Interviewer: The target is staphostatin B: MYQLQFINLVYDTTKLTHLEQTNINLFIGNWSNHQLQKSICIRHGDDTSHNQYHILFIDTAHQRIKFSSIDNEEIIYILDYDDTQHILMQTSSKQGIGTSRPIVYERLV

The starting antibody Fv, numbered sequentially along each chain, is: VH: EVQLVQSGAEVKKPGESLKISCKGSGYDFSKFTIGWVRQMPGKGLEWMGMIFLLASESRYSPSFQGQVTISADKSITTAYLQWSSLKASDTAMYYCARLGYSYLGKYTRPWGQGTLVTVSS VL: DIVMTQTPLSSPVTLGQPASISCRSSQSLDEFDGFIELSWLQQRPGQPPRLLIYKVSNRASGVPDRFSGSGAGTDFTLKISRVEAEDVGVYYCMQEVGELHTFGGGTKVEIK

Predicted complex (target, then binder):
């Protein structure tokens, strides 16, 4: 009943500024949406990780990251930081057709 | 409730220094970017720059680079806009704004109430 | 720098009639995934600006559905379907691409 998604973010730390890395760190953690019975676990990953996602864009001004799974690069995941207790996740496509409604996730205690 | 409260109006003479403040409350201040906007009397809005509180790093619009300093004190959840030597042309209303969107604040973007700065001899 | 050009400068409107405000950017605002960081602000007389529309077409909290936004690339429009007295003020488009944000010059909406 409880659906868990693992998101291991893979990126080259040598090519990112301190601010960009700190922006990614906003999203690291365990998050859940109780109404939809969904959970996500967001971690720093590397090329040996399962469930690898490549960071495509870091928007430091809006506290946002965009990434895609190595297994399906046509789906773009967008995370927005809302506050310490919440993040929002949406999906879109590389063609820019259709963006999902945001799913609000609460930080697990 | 998310709020940005700015310091009160200032009347100054050319050459004086000034530091105005923008205090945030009701959210995690250290995680969000604060921007500063100038509005000269009877004119439109101008982007001055911003501070990324995640890394305590400031960025400036080219026309404001070297003209002002944007800073913050996270311990009192306050951002600052500062001049070392005011000019009459600095007479304007100054706003702070928090960047980013809040779903739980129902898609709001907080703006401060403004600080009127008057510089005259 | 991305220059934002707004037209008209002034839009006198009869109560209950529509208003349309145009904003053009000097370069495309489209991101690779179709996101466009283009906002509309309303500044009522004597008040700070407030967010009306974000990401081209999404209404901010408390904004009536008579306000709508549209556009892509370099051309964007704010529409007010039926202007009310409380809609008097100056409207700005703002692009938020990257670290250098810019505003349009503003459009004054007034009741004639």
């Amino acid at each position: 009943m409880y659906q868990l998604q693992f998101i291991n973010l893979v990126y080259d730390t040598t090519k990112l500024t301190h601010l960009e890395q700190t922006n990614i760190n906003l999203f690291i953690g365990n998050w859940s949406n109780h109404q939809l019975q969904k959970s996500i676990c967001i971690r720093h990953g590397d090329d040996t990780s399962h469930n690898q996602y490549h960071i495509l864009f870091i928007d430091t001004a809006h506290q946002r990251i965009k990434f895609s799974s190595i297994d399906n690069e046509e789906i773009i995941y967008i995370l927005d930081y809302d506050d310490t207790q919440h993040i929002l996740m949406q999906t879109s496509s590389k063609q820019g057709i259709g963006t999902s409604r945001p799913i609000v996730y609460e930080r697990l205690v | 409730e998310v709020q940005l409260v700015q310091s009160g109006a200032e009347v100054k003479k050319p050459g004086e220094s000034l530091k105005i403040s923008c205090k945030g409350s009701g959210y995690d201040f250290s995680k969000f970017t604060i921007g500063w906007v100038r509005q000269m009397p009877g004119k439109g809005l101008e982007w001055m720059g911003m501070i990324f509180l995640l890394a305590s790093e400031s960025r400036y619009s080219p026309s404001f680079q070297g003209q002002v300093t944007i800073s913050a004190d996270k311990s009192i959840t306050t951002a600052y806009l500062q001049w070392s030597s005011l000019k009459a042309s600095d007479t304007a209303m100054y706003y702070c704004a928090r960047l980013g969107y809040s779903y739980l604040g129902k898609y709001t973007r907080p703006w401060g109430q403004g600080t009127l700065v008057t510089v005259s001899s | 720098d991305i220059v934002m050009t707004q037209t008209p400068l002034s839009s006198p409107v009869t109560l209950g009639q529509p208003a349309s405000i145009s904003c053009r950017s000097s370069q495309s605002l489209d991101e690779f995934d179709g996101f466009i960081e283009l906002s509309w602000l309303q500044q009522r007389p004597g008040q700070p600006p407030r967010l009306l529309i974000y990401k081209v077409s999404n209404r901010a909290s408390g904004v009536p559905d008579r306000f709508s936004g549209s556009g892509a690339g370099t051309d964007f429009t704010l529409k007010i379907s039926r202007v009310e007295a409380e809609d008097v003020g100056v409207y700005y488009c703002m692009q938020e691409v990257g670290e250098l944000h810019t505003f349009g010059g503003g459009t004054k909406v007034e009741i004639k």

Designer: Every structure and every effect on binding here is computed rather than measured.

Interviewer: Does swapping heavy lysine 31 to valine, tyrosine 101 to valine and tyrosine 103 to arginine strengthen binding?

Designer: No, predicted binding stays about the same. Heavy Val31 keeps the lysine's contacts with target Leu26 and Tyr81, while heavy Val101 gives up target His62. Heavy Arg103 keeps a backbone hydrogen bond to target Asp82, but loses target Val104 and sits near the target's like-charged Arg101. The starting design stays.

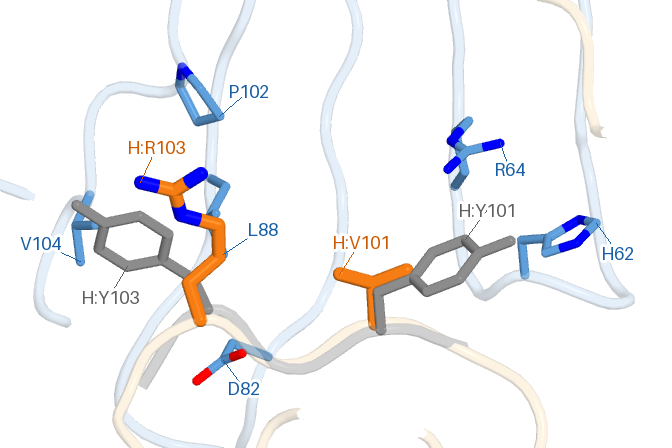
Heavy tyrosine 103 to arginine and tyrosine 101 to valine, old side chains gray and new orange, with target residues including His62, Asp82 and Val104 in blue. Dashes in these pictures mark polar contacts in a single prediction; the text counts only contacts that most of the models share.

Interviewer: What happens to binding in the light aspartate 33 to glutamine variant?

Designer: It likely goes down, so the swap is dropped. Light Asp33 forms a salt bridge with target Lys66, whereas neutral glutamine turns toward target Lys94 and Gln95. Light Glu31 loses its own bridge to that same Lys66, which suggests that pairing this charge matters.

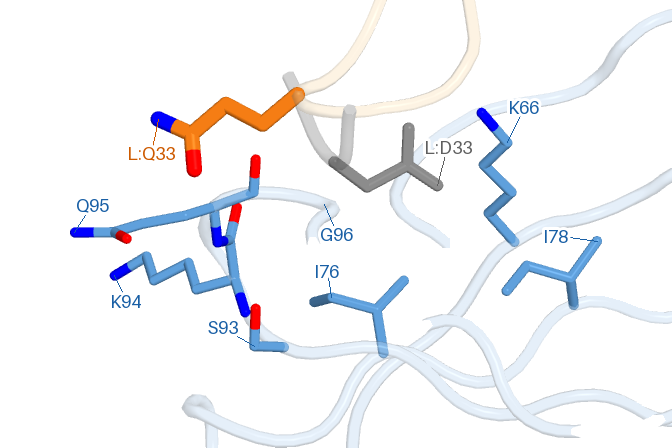
Light aspartate 33 to glutamine, with target Lys66, Lys94 and Gln95.

Interviewer: Does combining heavy phenylalanine 32 to isoleucine, heavy tyrosine 101 to histidine and light aspartate 33 to tryptophan make the association less stable?

Designer: Yes, the modelled association is far less stable. Heavy Ile32 no longer rests against target Tyr81, and heavy His101 finds no steady partner. Light Trp33 spreads over target Phe57, Arg64 and Lys66 but cannot form the salt bridge. Any of these losses could contribute, and none of the swaps is kept.

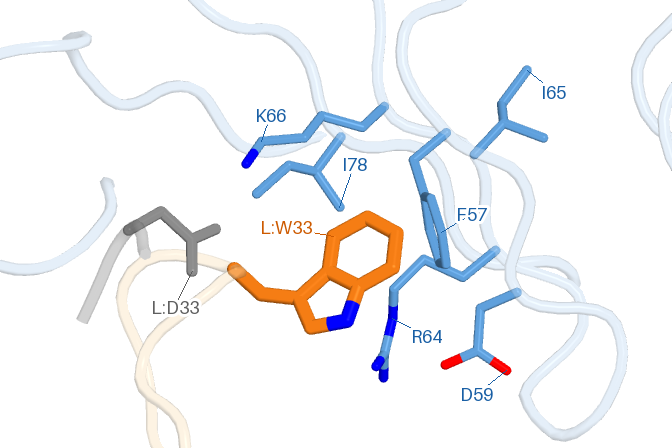
Light aspartate 33 to tryptophan, with the old binder laid onto the new pose beside target Phe57, Arg64 and Lys66.

Interviewer: What happens when the binder carries heavy lysine 31 to serine?

Designer: Binding probably stays level. Serine still touches target Tyr81 but no longer reaches target Leu26, so a long, charged side chain seems unnecessary here. The start remains the best design so far.

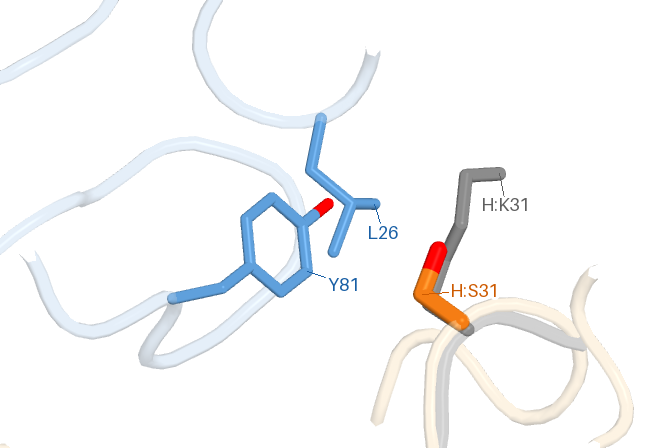
Heavy lysine 31 to serine, with target Leu26 and Tyr81.

Interviewer: Does heavy threonine 33 to asparagine strengthen binding?

Designer: Yes, it is predicted to. Threonine hydrogen-bonds to target Gln63. Asparagine keeps that bond and adds bonds to the backbone of target Thr60 and Ala61, plausibly because its amide reaches farther and can both donate and accept. Light Glu99 also gains a bond to target Thr60. This becomes the best design so far.

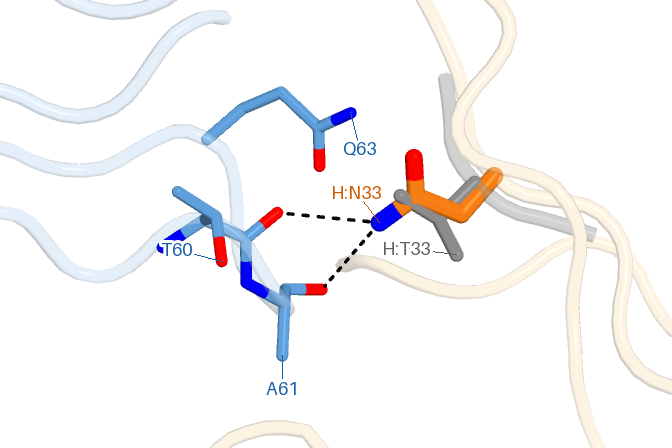
Heavy threonine 33 to asparagine, with target Thr60, Ala61 and Gln63.

Interviewer: Building on that, what happens in the heavy methionine 50 to valine variant?

Designer: Binding likely stays put. The methionine now only grazes target Ala61, and valine makes no lasting contact, so there seems little to lose. Methionine stays.

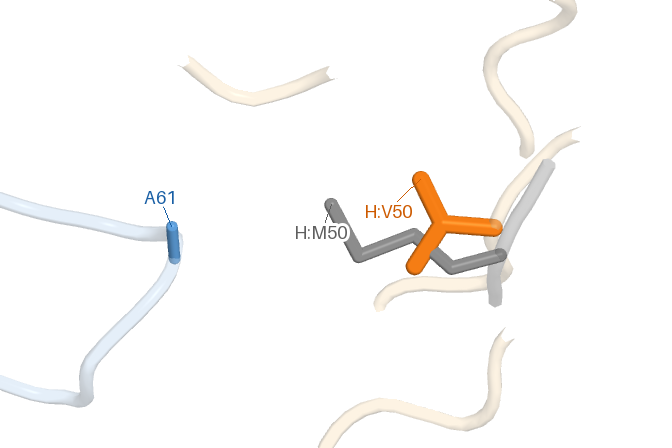
Heavy methionine 50 to valine, with target Ala61.

Interviewer: Does a step with heavy tyrosine 103 to leucine, light glutamate 31 to alanine and light histidine 101 to tyrosine make the association less stable?

Designer: Yes, far less stable in the prediction, so it is set aside. Heavy Leu103 keeps the backbone bond but loses the ring's packing against target Leu88, Pro102 and Val104. Light Ala31 cannot bridge to target Lys66. Light Tyr101 sits more closely against target Ala61, apparently without making up the difference.

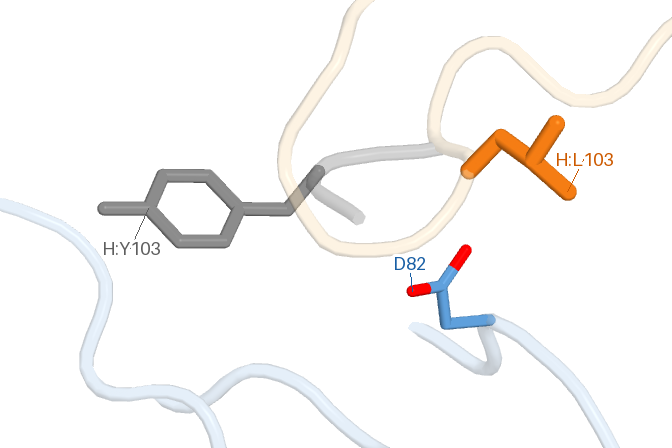
Heavy tyrosine 103 to leucine, with the old binder laid onto the new pose beside target Asp82.

Interviewer: What happens when the binder carries heavy phenylalanine 32 to histidine?

Designer: Binding probably stays level. Both rings lie against target Tyr81, which may be enough, although histidine loses the contact with target Asp83. The swap is not carried forward.

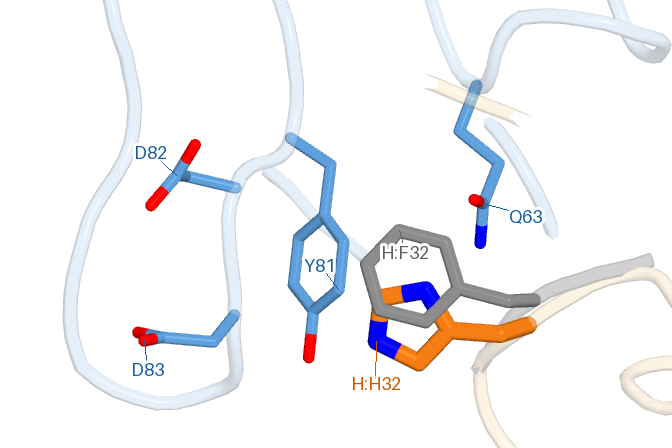
Heavy phenylalanine 32 to histidine, with target Tyr81 and Asp83.

Interviewer: Do heavy alanine 55 to tryptophan, heavy tyrosine 103 to methionine and light phenylalanine 35 to glutamate strengthen binding?

Designer: No, predicted binding gets far weaker, and all are dropped. Beforehand, heavy Ala55 touches target Leu19, heavy Tyr103 covers the patch around target Leu88, and light Phe35 lies on target Arg64 and Ile78. The variant cannot be placed reliably on the target, so there are no new contacts to explain the fall.

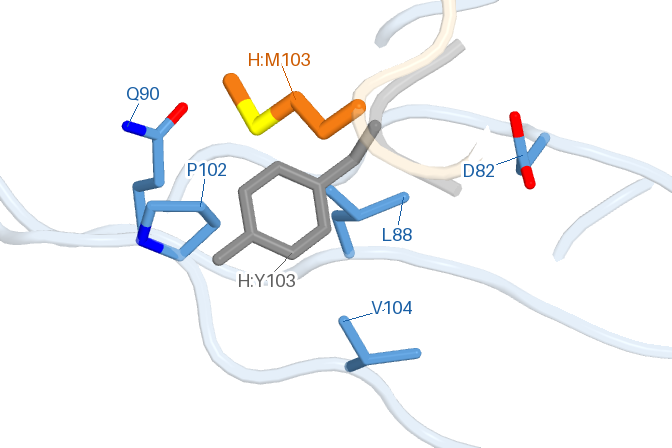
Heavy tyrosine 103 to methionine, with target Asp82, Leu88, Pro102 and Val104.

Interviewer: What happens in the variant with heavy phenylalanine 32 to glutamine, leucine 54 to glycine and tyrosine 103 to leucine?

Designer: Binding likely goes up slightly, making this the best design so far. The contacts don't readily explain it. Heavy Gln32 only brushes target Tyr81, heavy Gly54 nearly leaves the target helix carrying Thr22, Asn23 and Leu26, and heavy Leu103 retains just its backbone bond. Elsewhere, heavy Met50 and Phe52 regain packing against target Ala61, which may compensate.

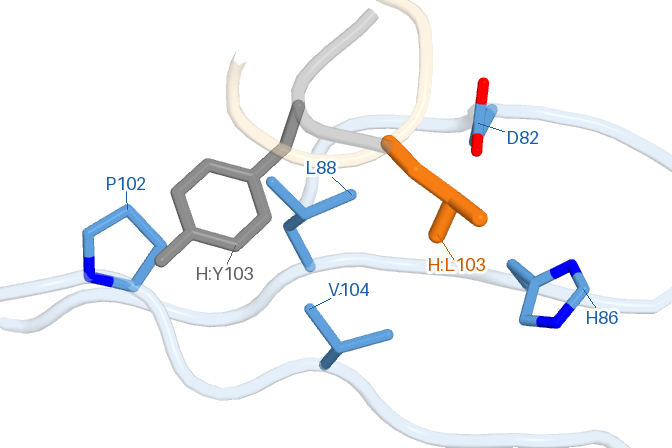
Heavy tyrosine 103 to leucine, with target Asp82, Leu88, Pro102 and Val104.

Interviewer: Does heavy glutamine 32 to histidine make that association less stable?

Designer: No, computed stability is about the same. The ring restores packing against target Tyr81, while heavy Lys31 loses target Leu26 and heavy Phe52 loses target Ala61, perhaps an even trade. Glutamine stays.

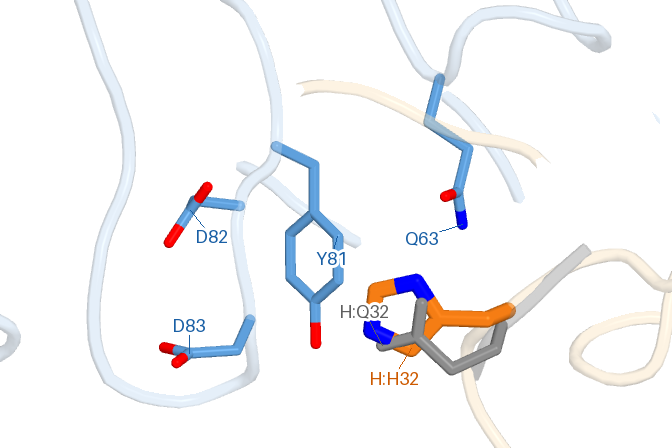
Heavy glutamine 32 to histidine, with target Gln63 and Tyr81.

Interviewer: What happens when the binder carries heavy glutamine 32 to tyrosine, heavy serine 102 to asparagine and light lysine 55 to tryptophan?

Designer: Binding probably deteriorates sharply, so none is kept. Heavy Tyr32 adds hydrogen bonds to the backbone of target Asp82 and Asp83, and heavy Asn102, like the serine, hardly engages. Light Trp55 replaces a like-charge encounter with target Arg64 by packing against it. These changes look harmless or helpful, and the few contacts lost elsewhere don't clearly account for the result.

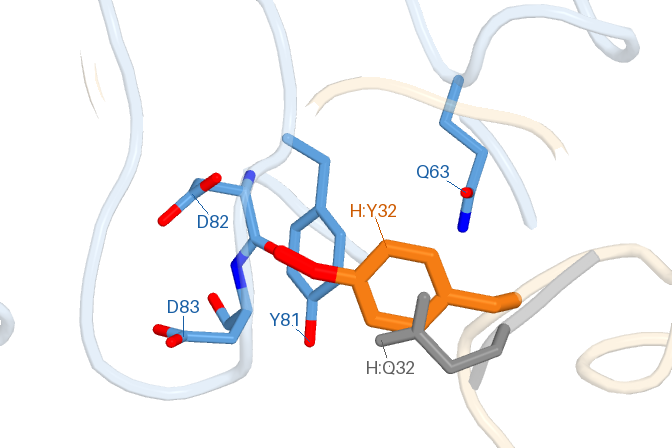
Heavy glutamine 32 to tyrosine, with target Tyr81, Asp82 and Asp83.

Interviewer: Do heavy glutamine 32 to histidine, glycine 54 to isoleucine and leucine 103 to tyrosine strengthen binding?

Designer: Yes, predicted binding strengthens, and this becomes the best design so far. Heavy His32 meets target Tyr81, heavy Ile54 settles against target Leu19, Thr22, Asn23 and Leu26, and heavy Tyr103 recovers target Leu88, Pro102 and Val104. Since histidine alone changes little, the gain plausibly comes from covering one or both of those largely nonpolar patches.

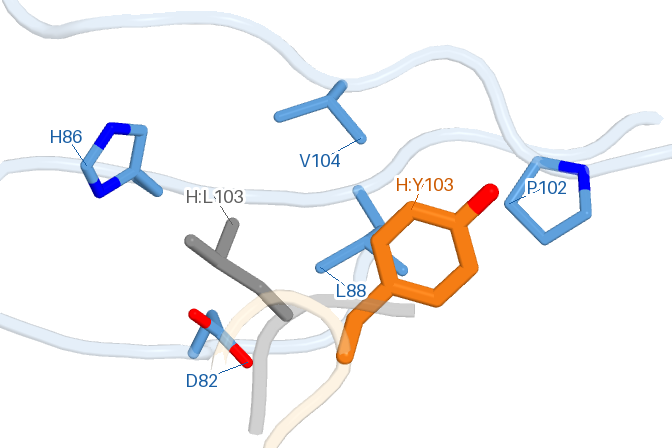
Heavy leucine 103 to tyrosine, with target Asp82, Leu88, Pro102 and Val104.

Interviewer: What happens in the variant with light glutamate 31 to alanine, phenylalanine 32 to leucine and glutamate 99 to aspartate?

Designer: Binding likely goes down a long way, and the swaps are discarded. Light Asp99 preserves the bond to target Thr60, but light Ala31 loses the bridge to target Lys66. Light Leu32 leaves the surface the ring covers, target Leu56, Phe57, Lys66 and Ile76. Those two losses are the likelier causes, though this step cannot separate them.

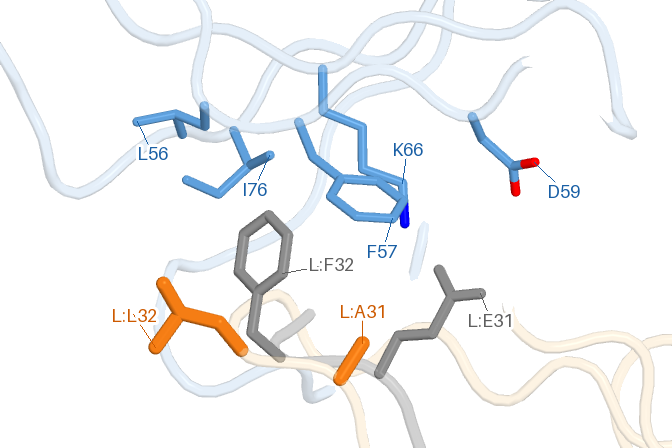
Light phenylalanine 32 to leucine and glutamate 31 to alanine, with target Leu56, Phe57, Lys66 and Ile76.

Interviewer: Which design comes out best overall?

Designer: The one differing from the start by heavy His32, Asn33 and Ile54. It has a confidently modelled interface and is predicted to bind far better: VH: EVQLVQSGAEVKKPGESLKISCKGSGYDFSKHNIGWVRQMPGKGLEWMGMIFLIASESRYSPSFQGQVTISADKSITTAYLQWSSLKASDTAMYYCARLGYSYLGKYTRPWGQGTLVTVSS VL: DIVMTQTPLSSPVTLGQPASISCRSSQSLDEFDGFIELSWLQQRPGQPPRLLIYKVSNRASGVPDRFSGSGAGTDFTLKISRVEAEDVGVYYCMQEVGELHTFGGGTKVEIK

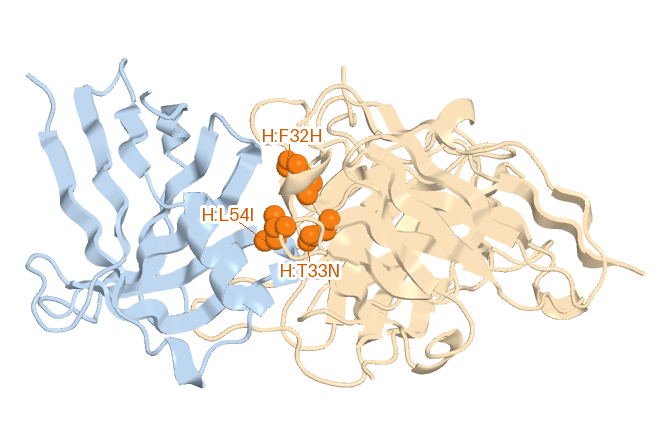
The whole final complex, target pale blue and binder pale orange, with side chains that differ from the start as orange spheres.

Interviewer: So what does this target want from a binder?

Designer: On the heavy chain, the predictions favor asparagine at 33, bonding to the backbone of target Thr60 and Ala61. They also favor a branched, nonpolar isoleucine at 54 against the target helix, since only that separates the final design from the earlier phenylalanine 32 to histidine variant. Heavy Tyr103 suits the patch around target Leu88, although some combinations manage without it. Heavy 31, 32 and 50 tolerate the single swaps tried.

On the light chain, they favor keeping the acidic Asp33 and Glu31 beside target Lys66, with the aromatic Phe32 and Phe35 on the neighboring target strands. Only Asp33 is tested alone, but every step that alters this loop lowers predicted binding. Avoid stripping its charges or rings, and don't assume that bulkier side chains with more contacts will help.